# Substitutions in a minibinder against S23 ribosomal protein

Our target was the S23 ribosomal protein from Bacteroidota, possibly one domain of it: MSEKKFDIEDRLVEFASEIILFCKDLPTDMTGQYYGNQLLRSGGSSALNFGEAQGTNSNRDYIFKASLSLKELKESRVNLKILTKVNYGNEKRRALLLNEVEQLIKIIATIIKNKKK

Our first working design was this 84-residue minibinder: EVKFFLKVRRAEVEHLIEDYGLNPKLKKKAKKQGKKYLKEMEKIAKKYGDKDAQKVINEFDKIIRKLVDFLEELAQKQAEEDNN

This is the structural model for those sequences.
Amino acid sequence: MSEKKFDIEDRLVEFASEIILFCKDLPTDMTGQYYGNQLLRSGGSSALNFGEAQGTNSNRDYIFKASLSLKELKESRVNLKILTKVNYGNEKRRALLLNEVEQLIKIIATIIKNKKK
Amino acid sequence: EVKFFLKVRRAEVEHLIEDYGLNPKLKKKAKKQGKKYLKEMEKIAKKYGDKDAQKVINEFDKIIRKLVDFLEELAQKQAEEDNN
Repeated sequence: MSEKKFDIEDRLVEFASEIILFCKDLPTDMTGQYYGNQLLRSGGSSALNFGEAQGTNSNRDYIFKASLSLKELKESRVNLKILTKVNYGNEKRRALLLNEVEQLIKIIATIIKNKKK
Repeated sequence: EVKFFLKVRRAEVEHLIEDYGLNPKLKKKAKKQGKKYLKEMEKIAKKYGDKDAQKVINEFDKIIRKLVDFLEELAQKQAEEDNN
């Protein structure tokens, strides 16, 4: 029995929560409000879709739901890269979020690959 | 605000296309279609300006949705070709 080093669903929830805190400090202009709302949506959806994958009855359904979670994480990553380019939001929090989303993407992609075996 | 928003959305289009990991042939198609959609967004930004910011947001979202749908189709085509 191998020890799970982390619960991926819990990490996804934590990621979404940290997005909420990050978005509080975004500029309130049109661009800041738009990308803040996008991050809130994609962060939350990544956790929800992965949670739904855990409740599936087949590898095919699991892969489908986990792939939706992965898609949302990639969307979050693009938004964070954009906000970095325009220096919107707290720089340290943004960098931590960008690093975490890169790790989560790799983990979910690996989980999906292993399920296809 | 709309002018800056367009600049940022252009960067979003570019990042979206790169993030799909398309092979060179399909990436070329994606970039060509993305350029057409960016021109549509430019026209919308000129037409409405800052007074109609929500209208600009809504129209850009429609265009970005079309781009994402197109990218998903290209990604599906690539996956099918890789399996054959």

Picture a mostly helical site on the target, with M30, T31, Y34 and Y35 at one end and, further along, nonpolar V78 and I82 among positively charged R77, K81 and K85. The binder met it with helices 1 and 3. Nothing here was made or measured; all structures and outcomes were computed.

## E1W, V2I and F5Y

We began with E to W at position 1, V to I at position 2 and F to Y at position 5. All three original residues touched target M30, and F5 also met T31 and Y34. Predicted binding was far weaker, with no reliable bound arrangement to explain why.

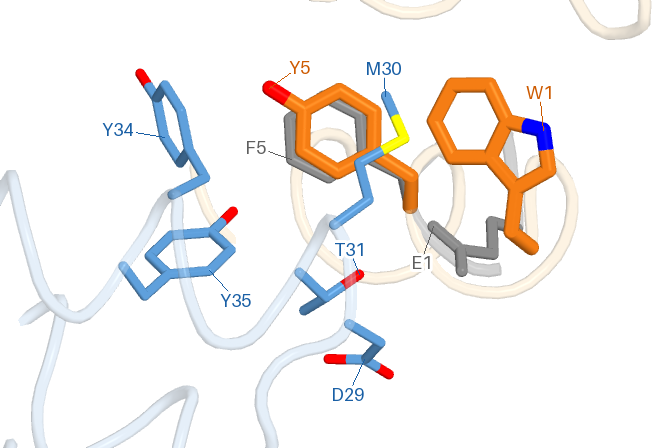
F5Y and E1W on the earlier pose near target M30 and Y34, with old side chains gray, new ones orange and target residues blue. The close-ups each come from a single predicted structure, whose polar contacts are dashed; some don't hold up in repeat predictions, and the text doesn't count them.

## V8I, E12H and E72V

Next came V to I at position 8, E to H at position 12 and E to V at position 72. V8 had touched target T31 and Y35, E12 had hydrogen-bonded to Y35, and E72 had paired with K71. Computed binding went down sharply, and the binder's placement became uncertain.

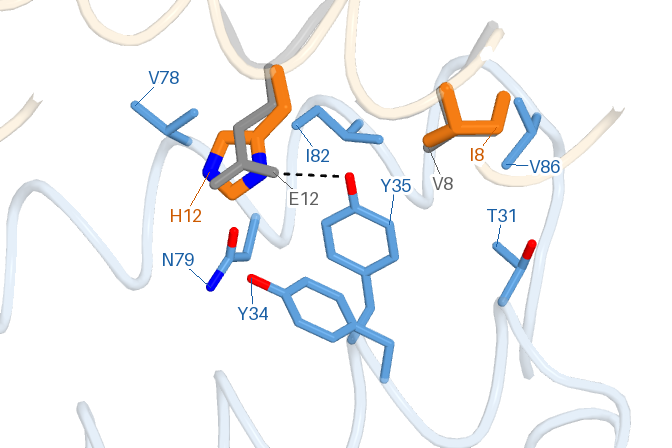
E12H and V8I near target T31, Y35 and I82.

## E1H, F5I and E72Y

This variant combined E to H at position 1, F to I at position 5 and E to Y at position 72, replacing two neighbors of target M30 and the partner of K71. It was far inferior by the score and left no trustworthy contacts to inspect.

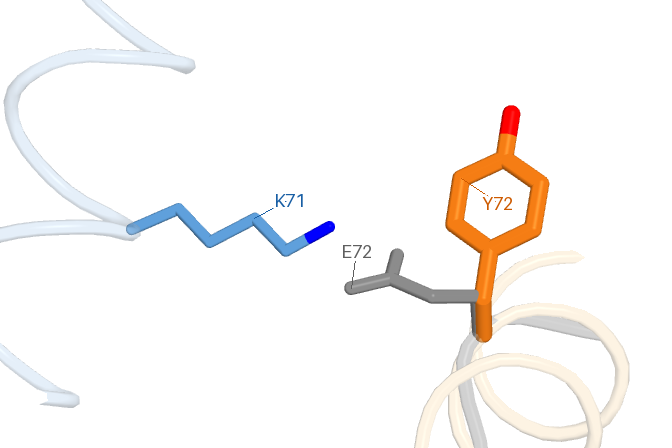
E72Y on the earlier pose beside target K71.

## F5M, V8T and H15W

Along helix 1 came F to M at position 5, V to T at position 8 and H to W at position 15. F5 and V8 had shared target T31, while H15 had touched V78 and K81. Predicted binding was much weaker, with no clear docking geometry.

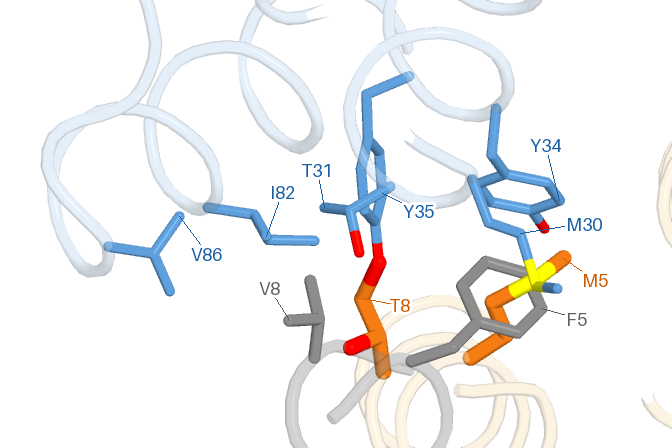
F5M and V8T near target T31, Y34 and Y35.

## F5E and E72W

With F to E at position 5 and E to W at position 72, the ring against target M30 and Y34 was replaced, as was the acid beside K71. Computed binding fell steeply. The structure was uncertain, though a charge would plausibly suit that largely nonpolar patch poorly.

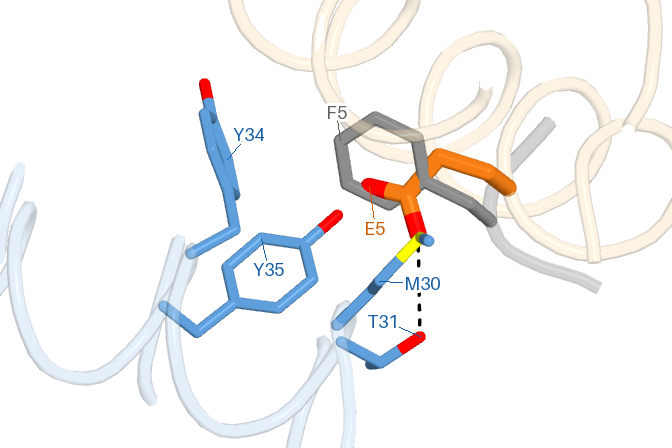
F5E near target M30, T31 and Y34.

## E1H and F5A

E to H at position 1 and F to A at position 5 again altered two neighbors of target M30. The result was far inferior by the score, with no dependable placement. Alanine may have left a gap, but its effect was not isolated.

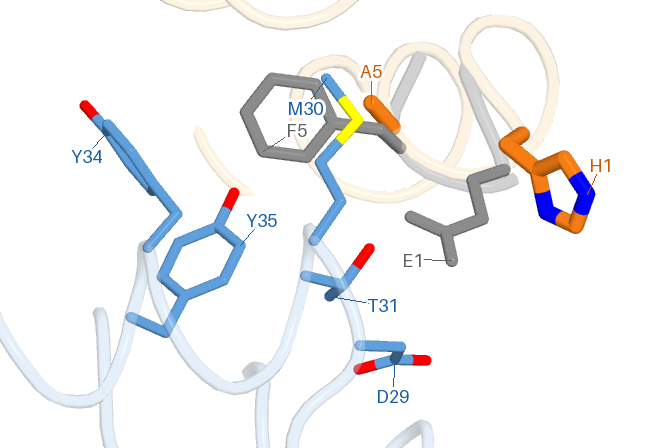
E1H and F5A on the earlier pose near target M30 and Y34.

## H15F, Y20S and V68E

Still on the starting sequence came H to F at position 15, Y to S at position 20 and V to E at position 68. H15 had touched target V78 and K81, Y20 had no steady partner, and V68 had grazed K71.

Predicted binding was stronger, and this became the working design. F15 lay against target K81, I82 and K85, perhaps suiting the isoleucine and the lysines' hydrocarbon stems. That may have outweighed placing E68 near target E75, a like charge, and losing the salt bridge from E72 to target K71.

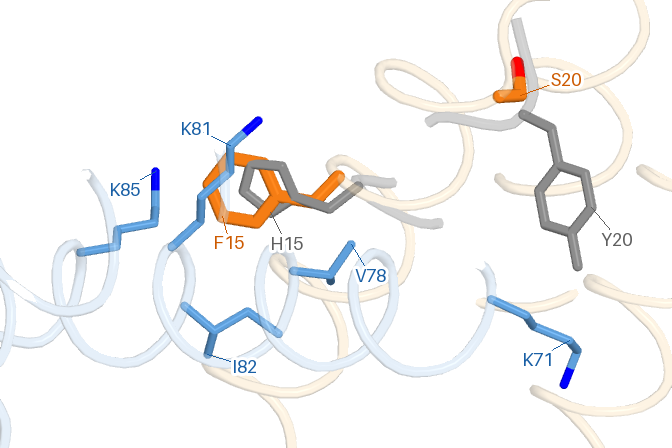
H15F and Y20S with target K71, K81, I82 and K85.

## E1K, F4D and D61N

Then came E to K at position 1, F to D at position 4 and D to N at position 61. E1 had held target M30, F4 had covered T31, V86 and Y88, and D61 had hydrogen-bonded to Y34. Computed binding went far down, leaving no credible complex. Trading a ring for a charge was one possible cause.

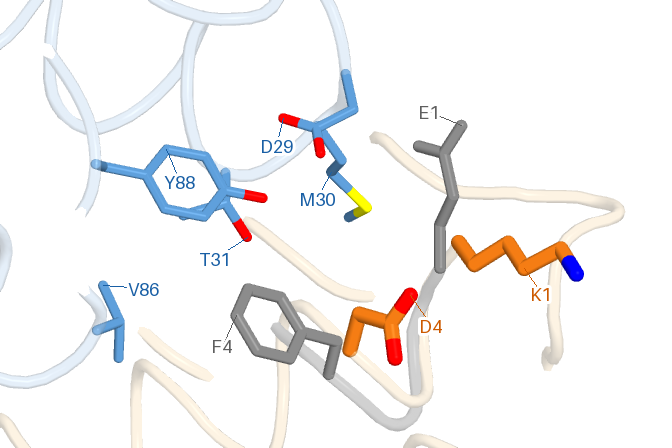
F4D and E1K near target M30, V86 and Y88.

## R10K and A11I

Consider R to K at position 10 with A to I at position 11. Only A11 had a steady partner, target K85. This variant was superior by the score, and both substitutions stayed. I11 still touched K85, perhaps covering more of its stem, and binder E68 no longer sat near target E75.

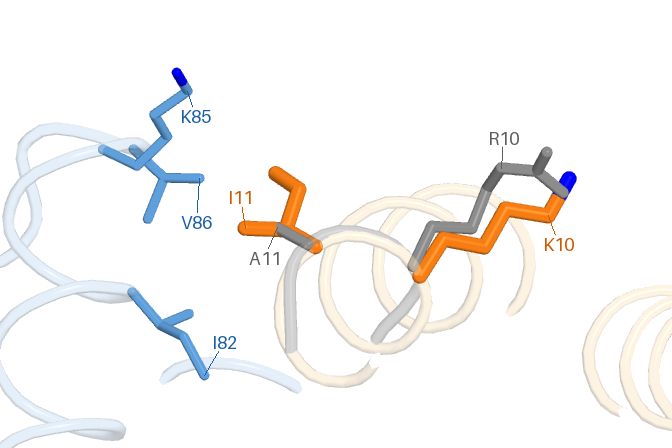
A11I and R10K near target I82, K85 and V86.

## K35E, Y37D and A53P

K to E at position 35 and Y to D at position 37 altered binder residues without steady target contacts, while A to P at position 53 altered a neighbor of target M30. Predicted binding was about the same, so the working design stood. Proline kept the M30 contact.

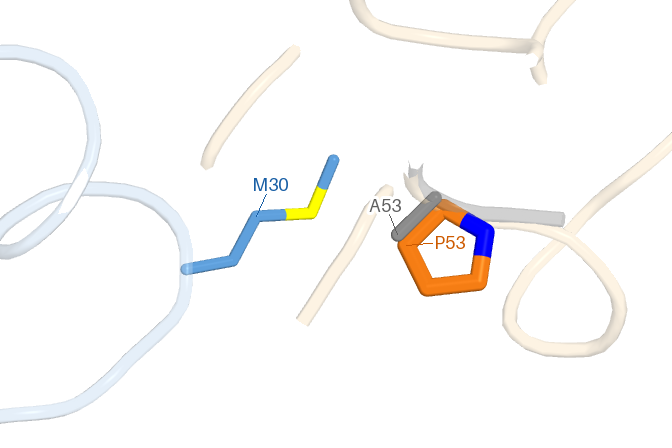
A53P beside target M30.

## E1K, R9N and A53M

Here we had E to K at position 1, R to N at position 9 and A to M at position 53. E1 and A53 had touched target M30, and R9 had lain against Y34 and Y35, hydrogen-bonding to both.

Computed binding dropped greatly. M53 still met target M30, but K1 had no steady contact, and N9 kept only the bond to Y35. Those losses probably outweighed gains elsewhere, including a salt bridge from D19 to target R77.

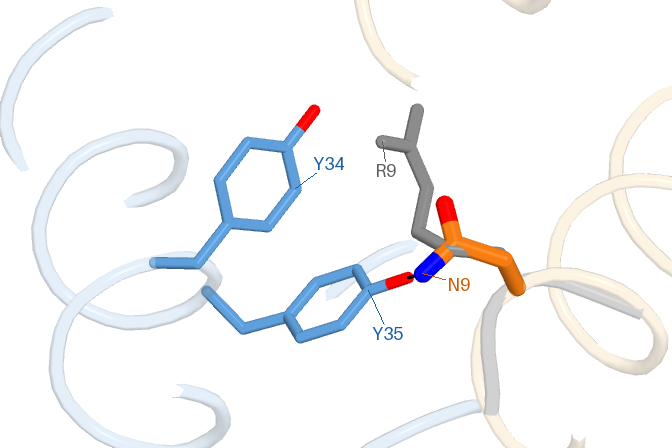
R9N beside target Y34 and Y35.

## L26F, K35E and A45Y

Binder helix 2 took L to F at position 26, K to E at position 35 and A to Y at position 45, none of them in steady contact with the target. Computed binding went up, and all three were carried forward. The new residues also lacked steady contacts, but binder D19 regained target R77, V78 and K81, while V56 left M30. The effect was presumably indirect, perhaps through helix packing.

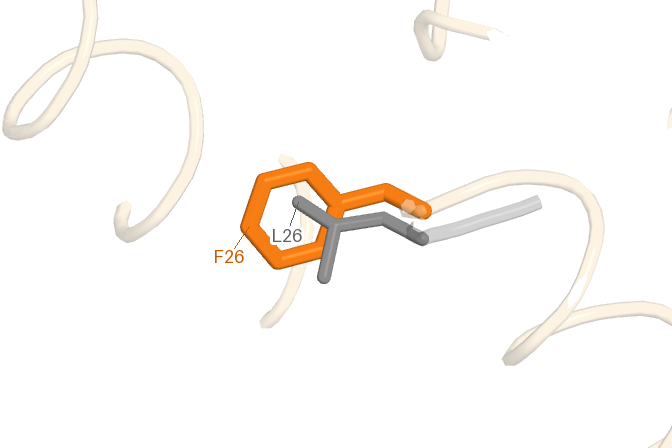
L26F, with no target residue close enough to draw.

## F5L, V8K and E12W

Back on helix 1 came F to L at position 5, V to K at position 8 and E to W at position 12. Together the old residues had covered target M30, T31, Y34, Y35 and I82. Predicted binding was far weaker, and the geometry was too uncertain to assign blame.

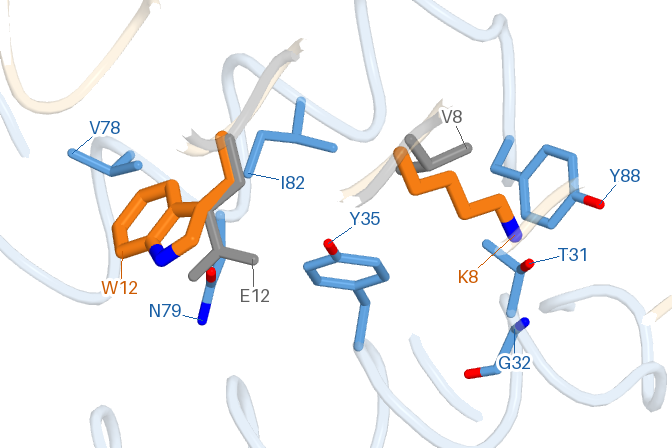
V8K and E12W on the earlier pose near target T31, Y35 and I82.

## F15V, Y37D and F60T

This variant joined F to V at position 15, Y to D at position 37 and F to T at position 60. Only F15 had steadily touched the target, at K81, I82 and K85.

It proved superior by the score and became the working design. V15 kept those partners and added target V78, while target Y35 gained packing from F5 and lost it from R9. The smaller valine may have fitted more snugly, although its companions could have contributed.

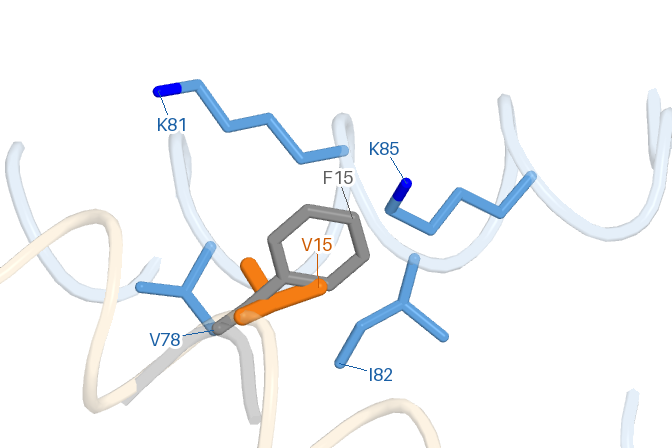
F15V among target V78, K81, I82 and K85.

## E1L and V8G

E to L at position 1 replaced a residue bonded to the backbone of target M30 but near the like-charged D29. V to G at position 8 removed a side chain from against target T31 and Y35. Computed binding went down heavily, with no reliable placement. Glycine may have cost both packing and helix stability.

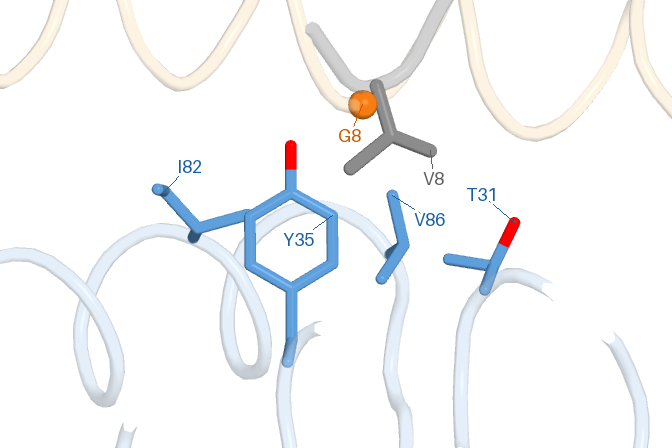
V8G on the earlier pose near target T31 and Y35.

## V2L and E12F

Now take V to L at position 2 with E to F at position 12. V2 had rested on target M30, and E12 had touched I82 and hydrogen-bonded to Y35. Predicted binding was much weaker.

L2 only brushed target M30, and A53 lost it. F12 met target Y35, V78 and I82, but Y35 lost its hydrogen bonds to binder positions 9 and 12. Added nonpolar contact apparently could not cover these losses.

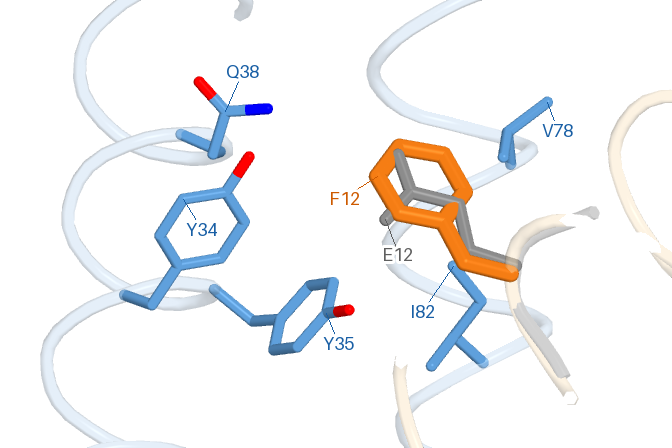
E12F near target Y35, V78 and I82.

## What this target wants from a binder

The best design, far superior to the start by the score, carried K10, I11, V15, S20, F26, E35, D37, Y45, T60 and E68: EVKFFLKVRKIEVEVLIEDSGLNPKFKKKAKKQGEKDLKEMEKIYKKYGDKDAQKVINETDKIIRKLEDFLEELAQKQAEEDNN

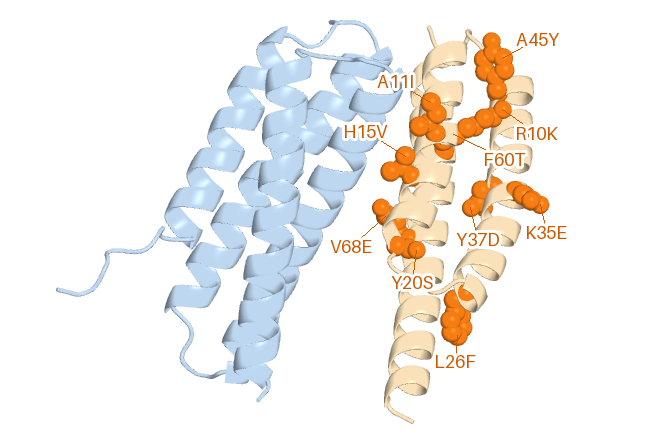
The final complex, with the target pale blue, the binder pale orange and changed side chains as orange spheres.

So what did the predictions favor? Around target M30, T31 and the tyrosines, they favored keeping the binder's aromatic F4 and F5 and nonpolar V2, V8, A53 and I57. Hydrogen bonds completed that patch, from E1 to the target's M30 backbone, R9 to Y34 and Y35, E12 to Y35, and D61 to Y34.

Along the target helix from R77 to K85, they favored designs with branched nonpolar residues at binder positions 11 and 15, and acidic D19 facing target R77 and K81. Binder E68 ended up near target E75 again, so that like-charge pairing appeared tolerable.

The predictions argued against disturbing binder positions 1, 2, 4, 5, 8, 9 and 12, since every variant that did so fared far worse. Because substitutions always came in groups, that warning applies more firmly to the patch than to any single residue.